A binder for this target, an AbiEi family antitoxin domain from Oceanisphaera sediminis, faces a mixed chemical problem. Nonpolar side chains on a helix and the neighboring strands need covering, while the charged residues and backbone groups around them need polar partners or access to water.

Target sequence: MKSNGERILAYAEQRKQFTPQDVRDELDIPHTSISGAIGQLVHSGELMVIEKGVYRAMNRKIKRELERLVLFGKAGRVA

Starting minibinder, 94 residues: MSKKEKKKLTKKDQKELLKEAEKKLKKMVKKGKISKKEKKESYKFFELVIEQASDLPFKGLGSVIDQLARLFGGNGPNAKRMKRYAEIAKELLA

The predicted pose of the binder on its target:
């Protein structure tokens, strides 16, 4: 049903920041899978690296605002 | 001013960063480095960087800029525009 990545992302969205140790303590995910799952979420842009070993979820509202910013530049040429 | 030595950016620090960014962007327009449109868009991008960074220390803002810019990868016009905003935002931090 839920992948390890989906479980980690759901957890991340309910917190300000988190570490791999927090995932280890709070989620029933094999220790050997945590680092890889976090890395995939960072690569996909769903997590942000704040500093070594500390992560934050990418804010969905901010992502939408960035999308509008780049599209608005293209729309500005049309409008 | 030792912005790079501060631990966490407060809301007051964030407001000051935005005020200084606006001053720098106006100067860049006067020098012909950017257009008025680029100033407006770059200010908005920088504001979003600060919002995503929230209470991070000043030294963490460069990494936030890079990570936000990567959301629009490739060589298309959107990616080029985002890279331009990121370049300008880093100059605002310098």
């Amino acid at each position: 049903m839920k992948s390890n990545g989906e479980r980690i992302l759901a957890y991340a969205e309910q917190r300000k920041q988190f570490t791999p140790q927090d995932v280890r303590d709070e989620l029933d995910i094999p220790h050997t899978s945590i680092s890889g799952a976090i890395g995939q979420l960072v690569h996909s842009g769903e997590l942000m690296v704040i500093e070594k070993g500390v992560y934050r979820a990418m804010n969905r509202k901010i992502k939408r605002e960035l999308e509008r910013l780049v599209l608005f530049g293209k729309a500005g040429r049309v409008a | 001013m030792s912005k790079k030595e501060k631990k966490k950016l407060t809301k007051k620090d964030q407001k000051e960063l935005l005020k200084e960014a606006e001053k720098k962007l106006k100067k860049m327009v006067k020098k012909g480095k950017i257009s008025k449109k680029e100033k407006k868009e770059s200010y908005k991008f920088f504001e979003l960087v600060i919002e995503q960074a929230s209470d991070l220390p000043f030294k963490g803002l460069g990494s936030v800029i890079d990570q936000l810019a990567r959301l629009f990868g490739g060589n298309g016009p959107n990616a080029k525009r985002m890279k331009r905003y990121a370049e300008i935002a880093k100059e605002l931090l310098a």

Every structure and outcome here is a computed prediction, not a measurement. Each design makes substitutions in the template, the best binder so far, and is compared with it. Substituted residues always belong to the binder.

## Design 1: positions 71 and 81

Leu71 to Trp is paired with Arg81 to Glu. Leu71, in helix 3, touches target Gly45 and Met58; Arg81, in helix 4, hydrogen-bonds to the target's Val70 backbone. Relative to the template, predicted binding is about unchanged, so neither is kept. Trp71 adds contact with target Ser44 and Leu47, while Glu81 gives up its hydrogen bond and meets target Lys74. Gains and losses may cancel.

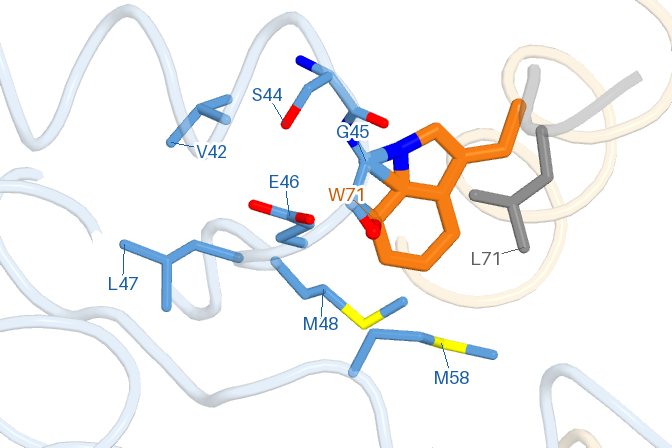
Leu71 to Trp near target Ser44, Gly45, Leu47 and Met58, with the old side chain gray, the new one orange and target residues blue. Only one of the repeated predictions is pictured each time, with dashes for its possible hydrogen bonds; some don't hold up in repeat predictions, and the text doesn't count them.

## Design 2: positions 44 and 53

The substitutions are Lys44 to Arg and Ala53 to Glu. Lys44, in helix 2, lies against target Leu69, and the backbone of loop residue Ala53 hydrogen-bonds to target Arg56. All told, this variant is predicted to bind more weakly. Arg44 and Glu53 form salt bridges with target Glu65 and Arg56, respectively, but binder Phe45, Glu51 and Gln52 lose packing. Exposed ion pairs may not repay that loss.

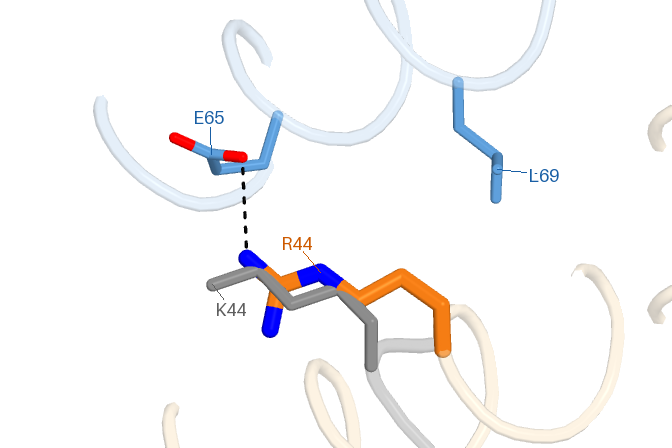
Lys44 to Arg beside target Glu65 and Leu69.

## Design 3: positions 48, 51, 53 and 82

This design combines Leu48 to Tyr, Glu51 to Arg, Ala53 to Val and Met82 to Gln. On the target, Leu48 covers Ile62, Glu65 and Leu66, Glu51 touches Ile62, Ala53 bonds to Arg56, and Met82 meets Leu66. The set is expected to lower affinity sharply. No reliable binding arrangement emerges, so contacts offer no explanation, though disturbing the cover over target Leu66 is a plausible cost.

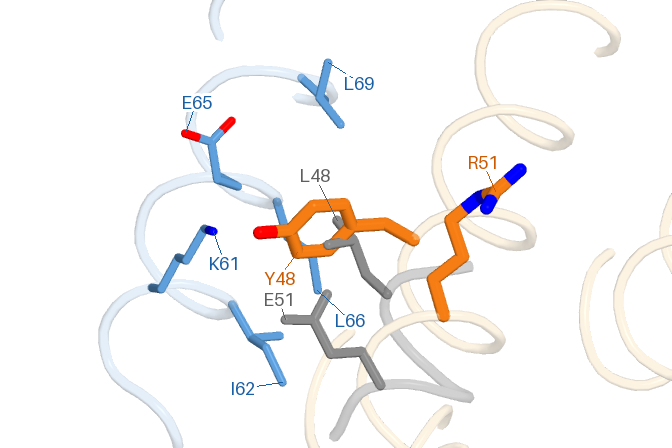
Leu48 to Tyr and Glu51 to Arg, with target Ile62, Glu65 and Leu66.

## Design 4: positions 51 and 68

Glu51 to Phe accompanies Leu68 to Lys. Glu51 borders target Ile62, and Leu68, in helix 3, sits among target Met48, Met58 and Leu66. For the modelled complex, this is a strongly affinity-reducing change. Phe51 only grazes Ile62, and Lys68 loses Met48. Placing a charge in this nonpolar cluster is the likeliest penalty, although it is not tested alone.

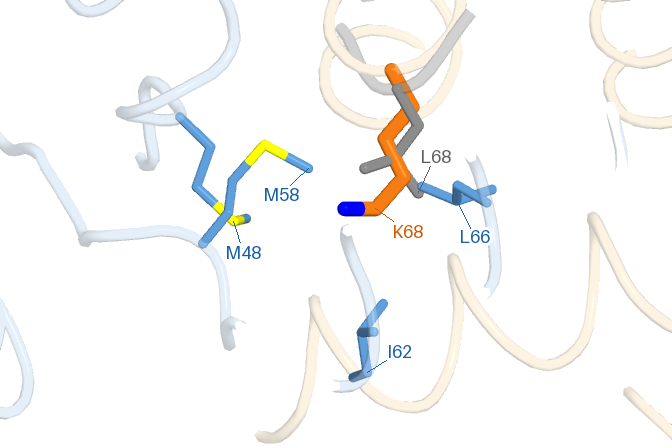
Leu68 to Lys among target Met48, Met58, Ile62 and Leu66.

## Design 5: positions 44, 48, 52 and 71

Here the substitutions are Lys44 to Thr, Leu48 to His, Gln52 to Ala and Leu71 to Ile. Lys44 and Leu48 face the target helix, and Leu71 meets target Gly45 and Met58. Loop residue Gln52 lies against target Met48, Met58 and Ile62 and hydrogen-bonds to the backbone of target Ala57 and Asn59. Predicted binding deteriorates. Ala52 cannot make those bonds, Thr44 scarcely reaches target Leu69, His48 loses Ile62 and Ile71 loses Met58. The thinner interface probably accounts for the decline.

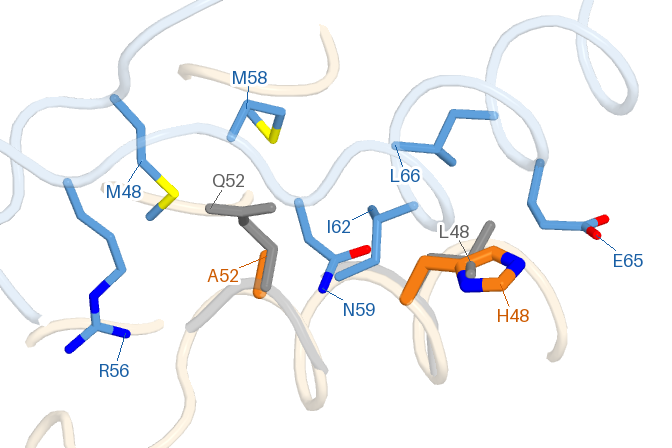
Gln52 to Ala and Leu48 to His, with target Met58, Asn59, Ile62 and Leu66.

## Design 6: positions 37 and 48

Lys37 to Ser and Leu48 to Ile both fall in helix 2. Lys37 hydrogen-bonds to the target's Gly73 backbone; Leu48 rests on target Ile62, Glu65 and Leu66. Overall, the variant is predicted to bind far more weakly. Ser37 has no lasting contact. Ile48 keeps the same partners, but binder Leu68 loses target Met48, and binder Glu51 approaches the like-charged target Glu65. Isoleucine's branching near the backbone may shift the helix, though the contacts only partly explain so large a drop.

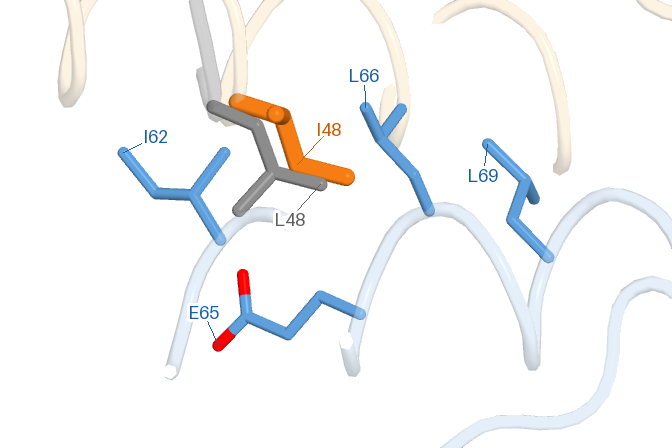
Leu48 to Ile against target Ile62, Glu65 and Leu66.

## Design 7: positions 41, 48, 51 and 52

This design makes Glu41 to Gln, Leu48 to Asn, Glu51 to Ala and Gln52 to Glu. Glu41 touches target Leu69, the other three all meet target Ile62, and Gln52 also bonds to target backbone. These substitutions are expected to cut affinity severely. The prediction finds no dependable placement for the binder. Chemistry suggests possible causes: asparagine is a poor cover for nonpolar surface, and glutamate lacks glutamine's hydrogen-bond donor.

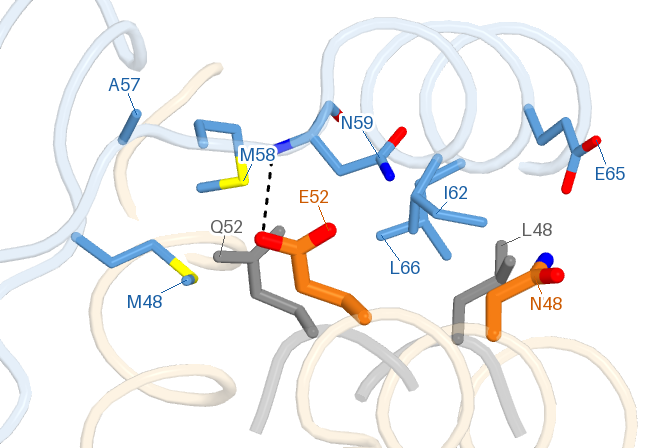
Gln52 to Glu and Leu48 to Asn, with target Ala57, Asn59, Ile62 and Leu66.

## Design 8: positions 56, 67, 71 and 85

The set is Leu56 to Tyr, Gln67 to Leu, Leu71 to Phe and Tyr85 to Phe. On the target, Leu56 touches Ile50 and Arg56, Gln67 hydrogen-bonds to the Val49 backbone, Leu71 meets Gly45 and Met58, and Tyr85 meets Leu69. The computed effect is a large loss of affinity. Tyr56 and Phe85 keep their partners, but Phe71 loses Met58 and Leu67 cannot bond to Val49. Leaving that strand backbone without its partner may be costly.

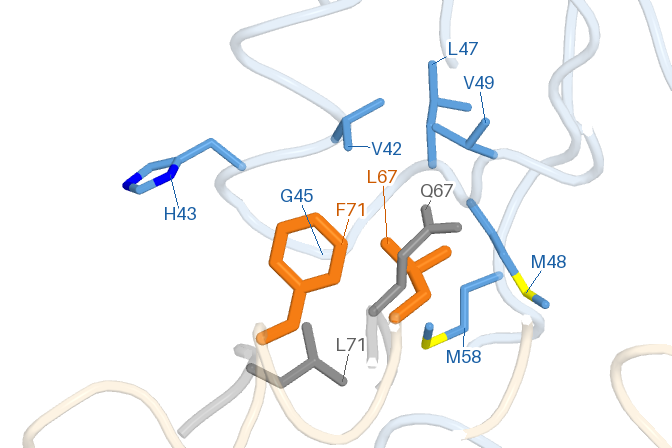
Leu71 to Phe and Gln67 to Leu, near target Gly45, Met48, Val49 and Met58.

## Design 9: positions 44, 64, 68 and 72

Lys44 to Asp joins Val64 to Ser, Leu68 to Phe and Phe72 to Ala. Lys44 touches target Leu69, Val64 and Leu68 share target Met48, and Phe72 spans target Leu66, Glu67 and Val70. Against the template, predicted binding falls steeply. Phe68 gains target Ile62 and loses Met48, while Asp44, Ser64 and Ala72 hardly reach the target. Shortening these side chains probably uncovers too much nonpolar surface, obscuring any effect of Phe68.

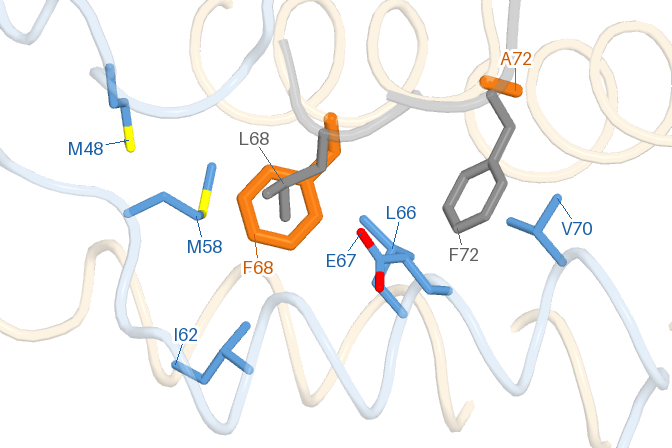
Leu68 to Phe and Phe72 to Ala, with target Met48, Ile62, Leu66 and Val70.

## Design 10: positions 56 and 85

Leu56 to Met is combined with Tyr85 to Phe. Leu56 lies on target Ile50 and Arg56, and Tyr85 on target Leu69. On balance, the variant is predicted to bind about as well, and the template stays. Met56 retains Ile50 and Phe85 retains Leu69, so the tyrosine hydroxyl seems dispensable. Binder Ala53 and Ser54 lose their hydrogen bonds to target Arg56 and Lys16, respectively, as in several weaker designs, so those losses alone seem not to explain the declines.

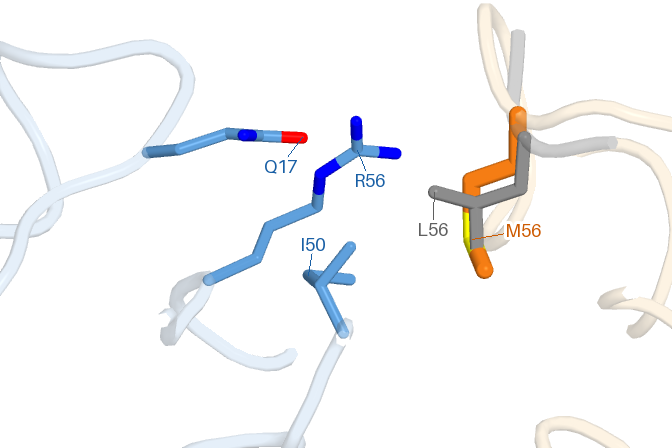
Leu56 to Met beside target Ile50 and Arg56.

## Design 11: positions 37 and 64

The substitutions are Lys37 to Asp and Val64 to Ile. Lys37 bonds to the target's Gly73 backbone, and Val64 touches target Met48. The pair is expected to raise affinity, and this design becomes the template. Asp37 rests against target Lys74, binder Glu38 reaches target Ala75, and binder Glu41 gains a hydrogen bond to the Lys74 backbone. Reversing the charge may draw in this basic end of the target, while the larger Ile64 may cover Met48 better. Their contributions cannot be separated.

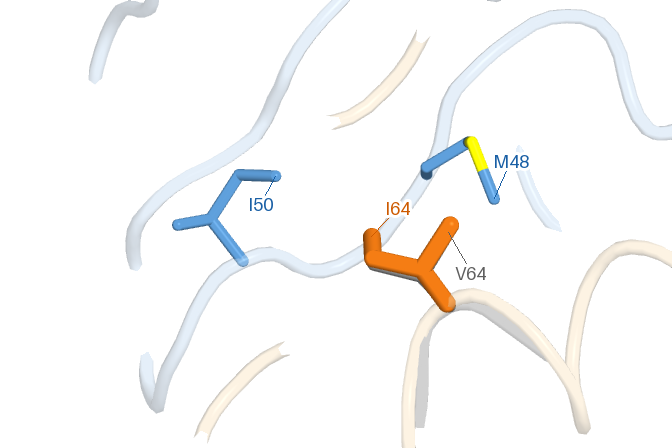
Val64 to Ile near target Met48 and Ile50.

## Design 12: positions 8, 41, 55 and 78

This design carries Lys8 to Pro, Glu41 to Asp, Asp55 to Gly and Asn78 to Ala. Lys8 has no stable target contact. Glu41 now bonds to the backbone of target Lys74 and Ala75, Asp55 forms salt bridges with target Lys16 and Arg56, and Asn78 touches target Val70. In the modelled complex the change is roughly affinity-neutral, and it is not kept. Asp41 preserves the backbone bonds, Ala78 still meets Val70, and Pro8 stays clear. Gly55 loses the salt bridges, suggesting that they contribute little.

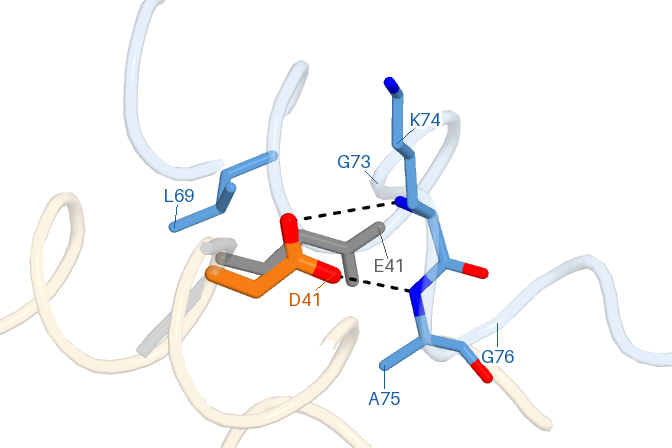
Glu41 to Asp beside target Leu69, Gly73, Lys74 and Ala75.

## Design 13: positions 21, 52, 72 and 85

Ala21 to Leu comes with Gln52 to Met, Phe72 to Val and Tyr85 to Ile. Ala21 is off the interface, Gln52 bonds to target backbone, and the rings of Phe72 and Tyr85 lie along the target helix, both touching its Val70. Predicted binding deteriorates greatly. Met52 packs widely but loses the bonds to target Ala57 and Asn59. Val72 keeps only target Leu66, and neither Ile85 nor Leu21 holds a contact. The added packing apparently cannot replace the amide and the rings.

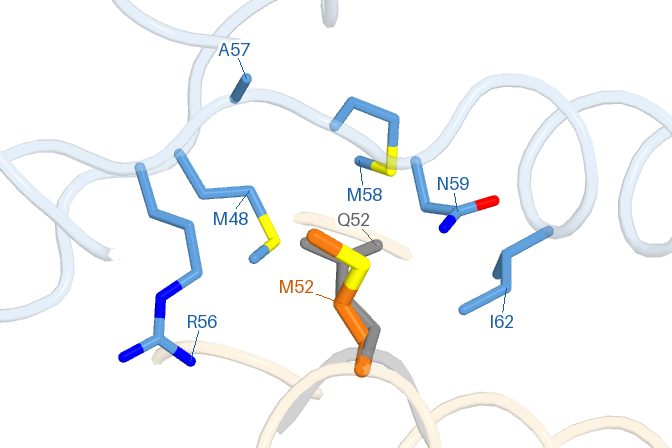
Gln52 to Met among target Met48, Ala57, Met58, Asn59 and Ile62.

## Design 14: positions 37, 52, 54 and 84

The substitutions are Asp37 to Asn, Gln52 to Tyr, Ser54 to Tyr and Arg84 to Ala. Asp37 meets target Lys74, Gln52 bonds to target Ala57 and Asn59, Ser54 brushes target Arg56, and Arg84 has no steady partner. Taken together, they are predicted to weaken binding drastically. The binder docks differently: Tyr52 meets target Asn59 and Lys61, Asn37 skims target Phe72, and Tyr54 and Ala84 find no partner. Tyrosine may not fit where the glutamine sat.

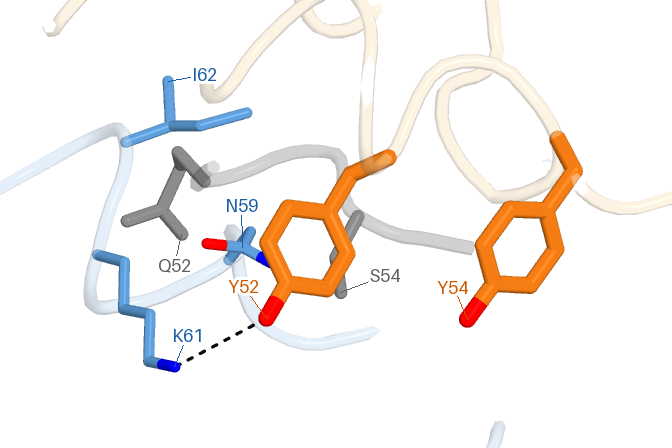
Gln52 to Tyr and Ser54 to Tyr near target Asn59, Lys61 and Ile62, with the old binder laid onto the new pose.

## Design 15: positions 14, 41, 60 and 68

This design joins Gln14 to Glu, Glu41 to Asp, Gly60 to His and Leu68 to Phe. Gln14 and Gly60 make no lasting target contact. Glu41 bonds to the backbone of target Lys74 and Ala75, and Leu68 touches target Met48, Met58 and Leu66. The set is expected to increase affinity, and all four pass into the template. His60 lies against target Ile50 and hydrogen-bonds to its backbone, while Phe68 adds target Ile62 and keeps the leucine's partners. These are the likeliest contributors, since Asp41 retains existing bonds and Glu14 stays clear. Phe68 also appeared in design 9, but there it lost Met48 and had smaller neighbors.

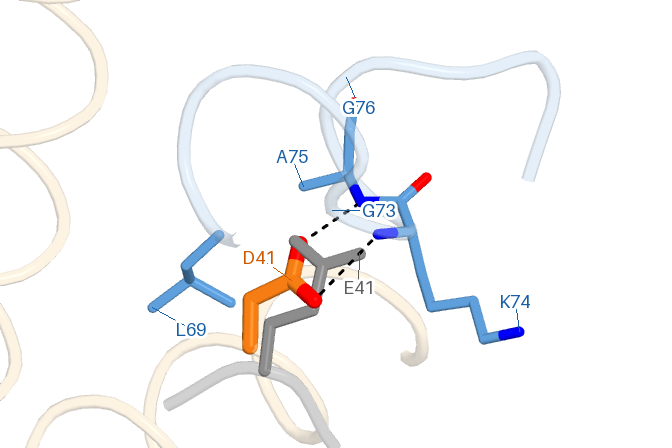
Glu41 to Asp with target Leu69, Gly73, Lys74 and Ala75.

## Design 16: positions 56 and 68

Leu56 to Ile is paired with Phe68 to Tyr. Leu56 touches target Ile50 and Arg56; Phe68 contacts target Met48, Met58, Ile62 and Leu66. For the binder on its target, the change is predicted to reduce affinity, so the template stands. Tyr68 loses Ile62, Ile56 loses Arg56, and binder His60 loses its hydrogen bond. Met56 also gave up Arg56 without evident cost, which points tentatively to the hydroxyl of Tyr68 as a poor fit among nonpolar residues.

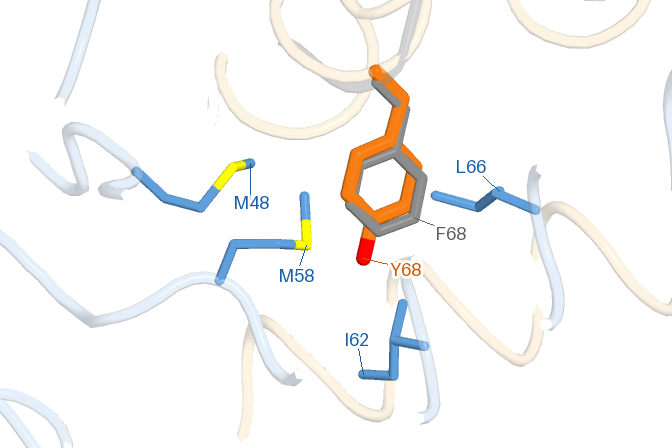
Phe68 to Tyr among target Met48, Met58, Ile62 and Leu66.

## What the target wants

Design 15 is the best overall, with a confidently modelled interface and predicted binding far stronger than at the start. It carries Gln14 to Glu, Lys37 to Asp, Glu41 to Asp, Gly60 to His, Val64 to Ile and Leu68 to Phe.

Final sequence: MSKKEKKKLTKKDEKELLKEAEKKLKKMVKKGKISKDEKKDSYKFFELVIEQASDLPFKHLGSIIDQFARLFGGNGPNAKRMKRYAEIAKELLA

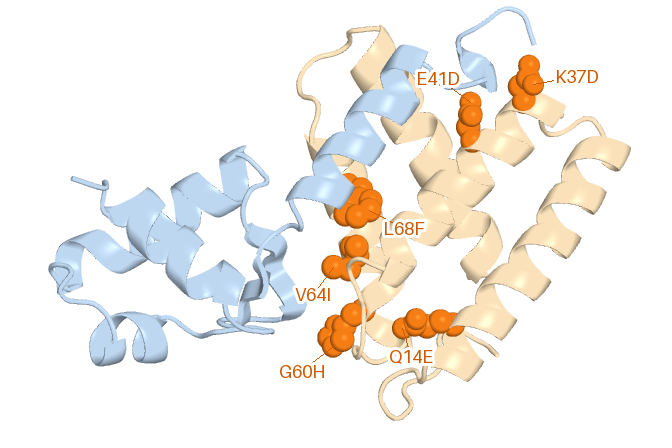
The final complex, with the target pale blue, the binder pale orange and side chains that differ from the start as orange spheres.

The predictions favor a well-filled nonpolar center: binder Leu48, Ile64 and Phe68 over target Met48, Met58, Ile62 and Leu66, with the rings of binder Phe45, Phe72 and Tyr85 along the target helix. Around it, they favor polar side chains that bond to target backbone: Gln52 to Ala57 and Asn59, Gln67 to Val49, and His60 to Ile50. Acidic residues at binder positions 37 and 41 suit the region around target Lys74. Binder positions 55, 71, 78 and 81 appear more tolerant.

Because substitutions always come in groups, individual assignments remain inferences. Every design replacing Leu48 or Gln52 is predicted to bind more weakly. The predictions also argue against a charge or hydroxyl at binder position 68, shrinking Phe72, removing the amide of Gln67, and trading packing for exposed salt bridges.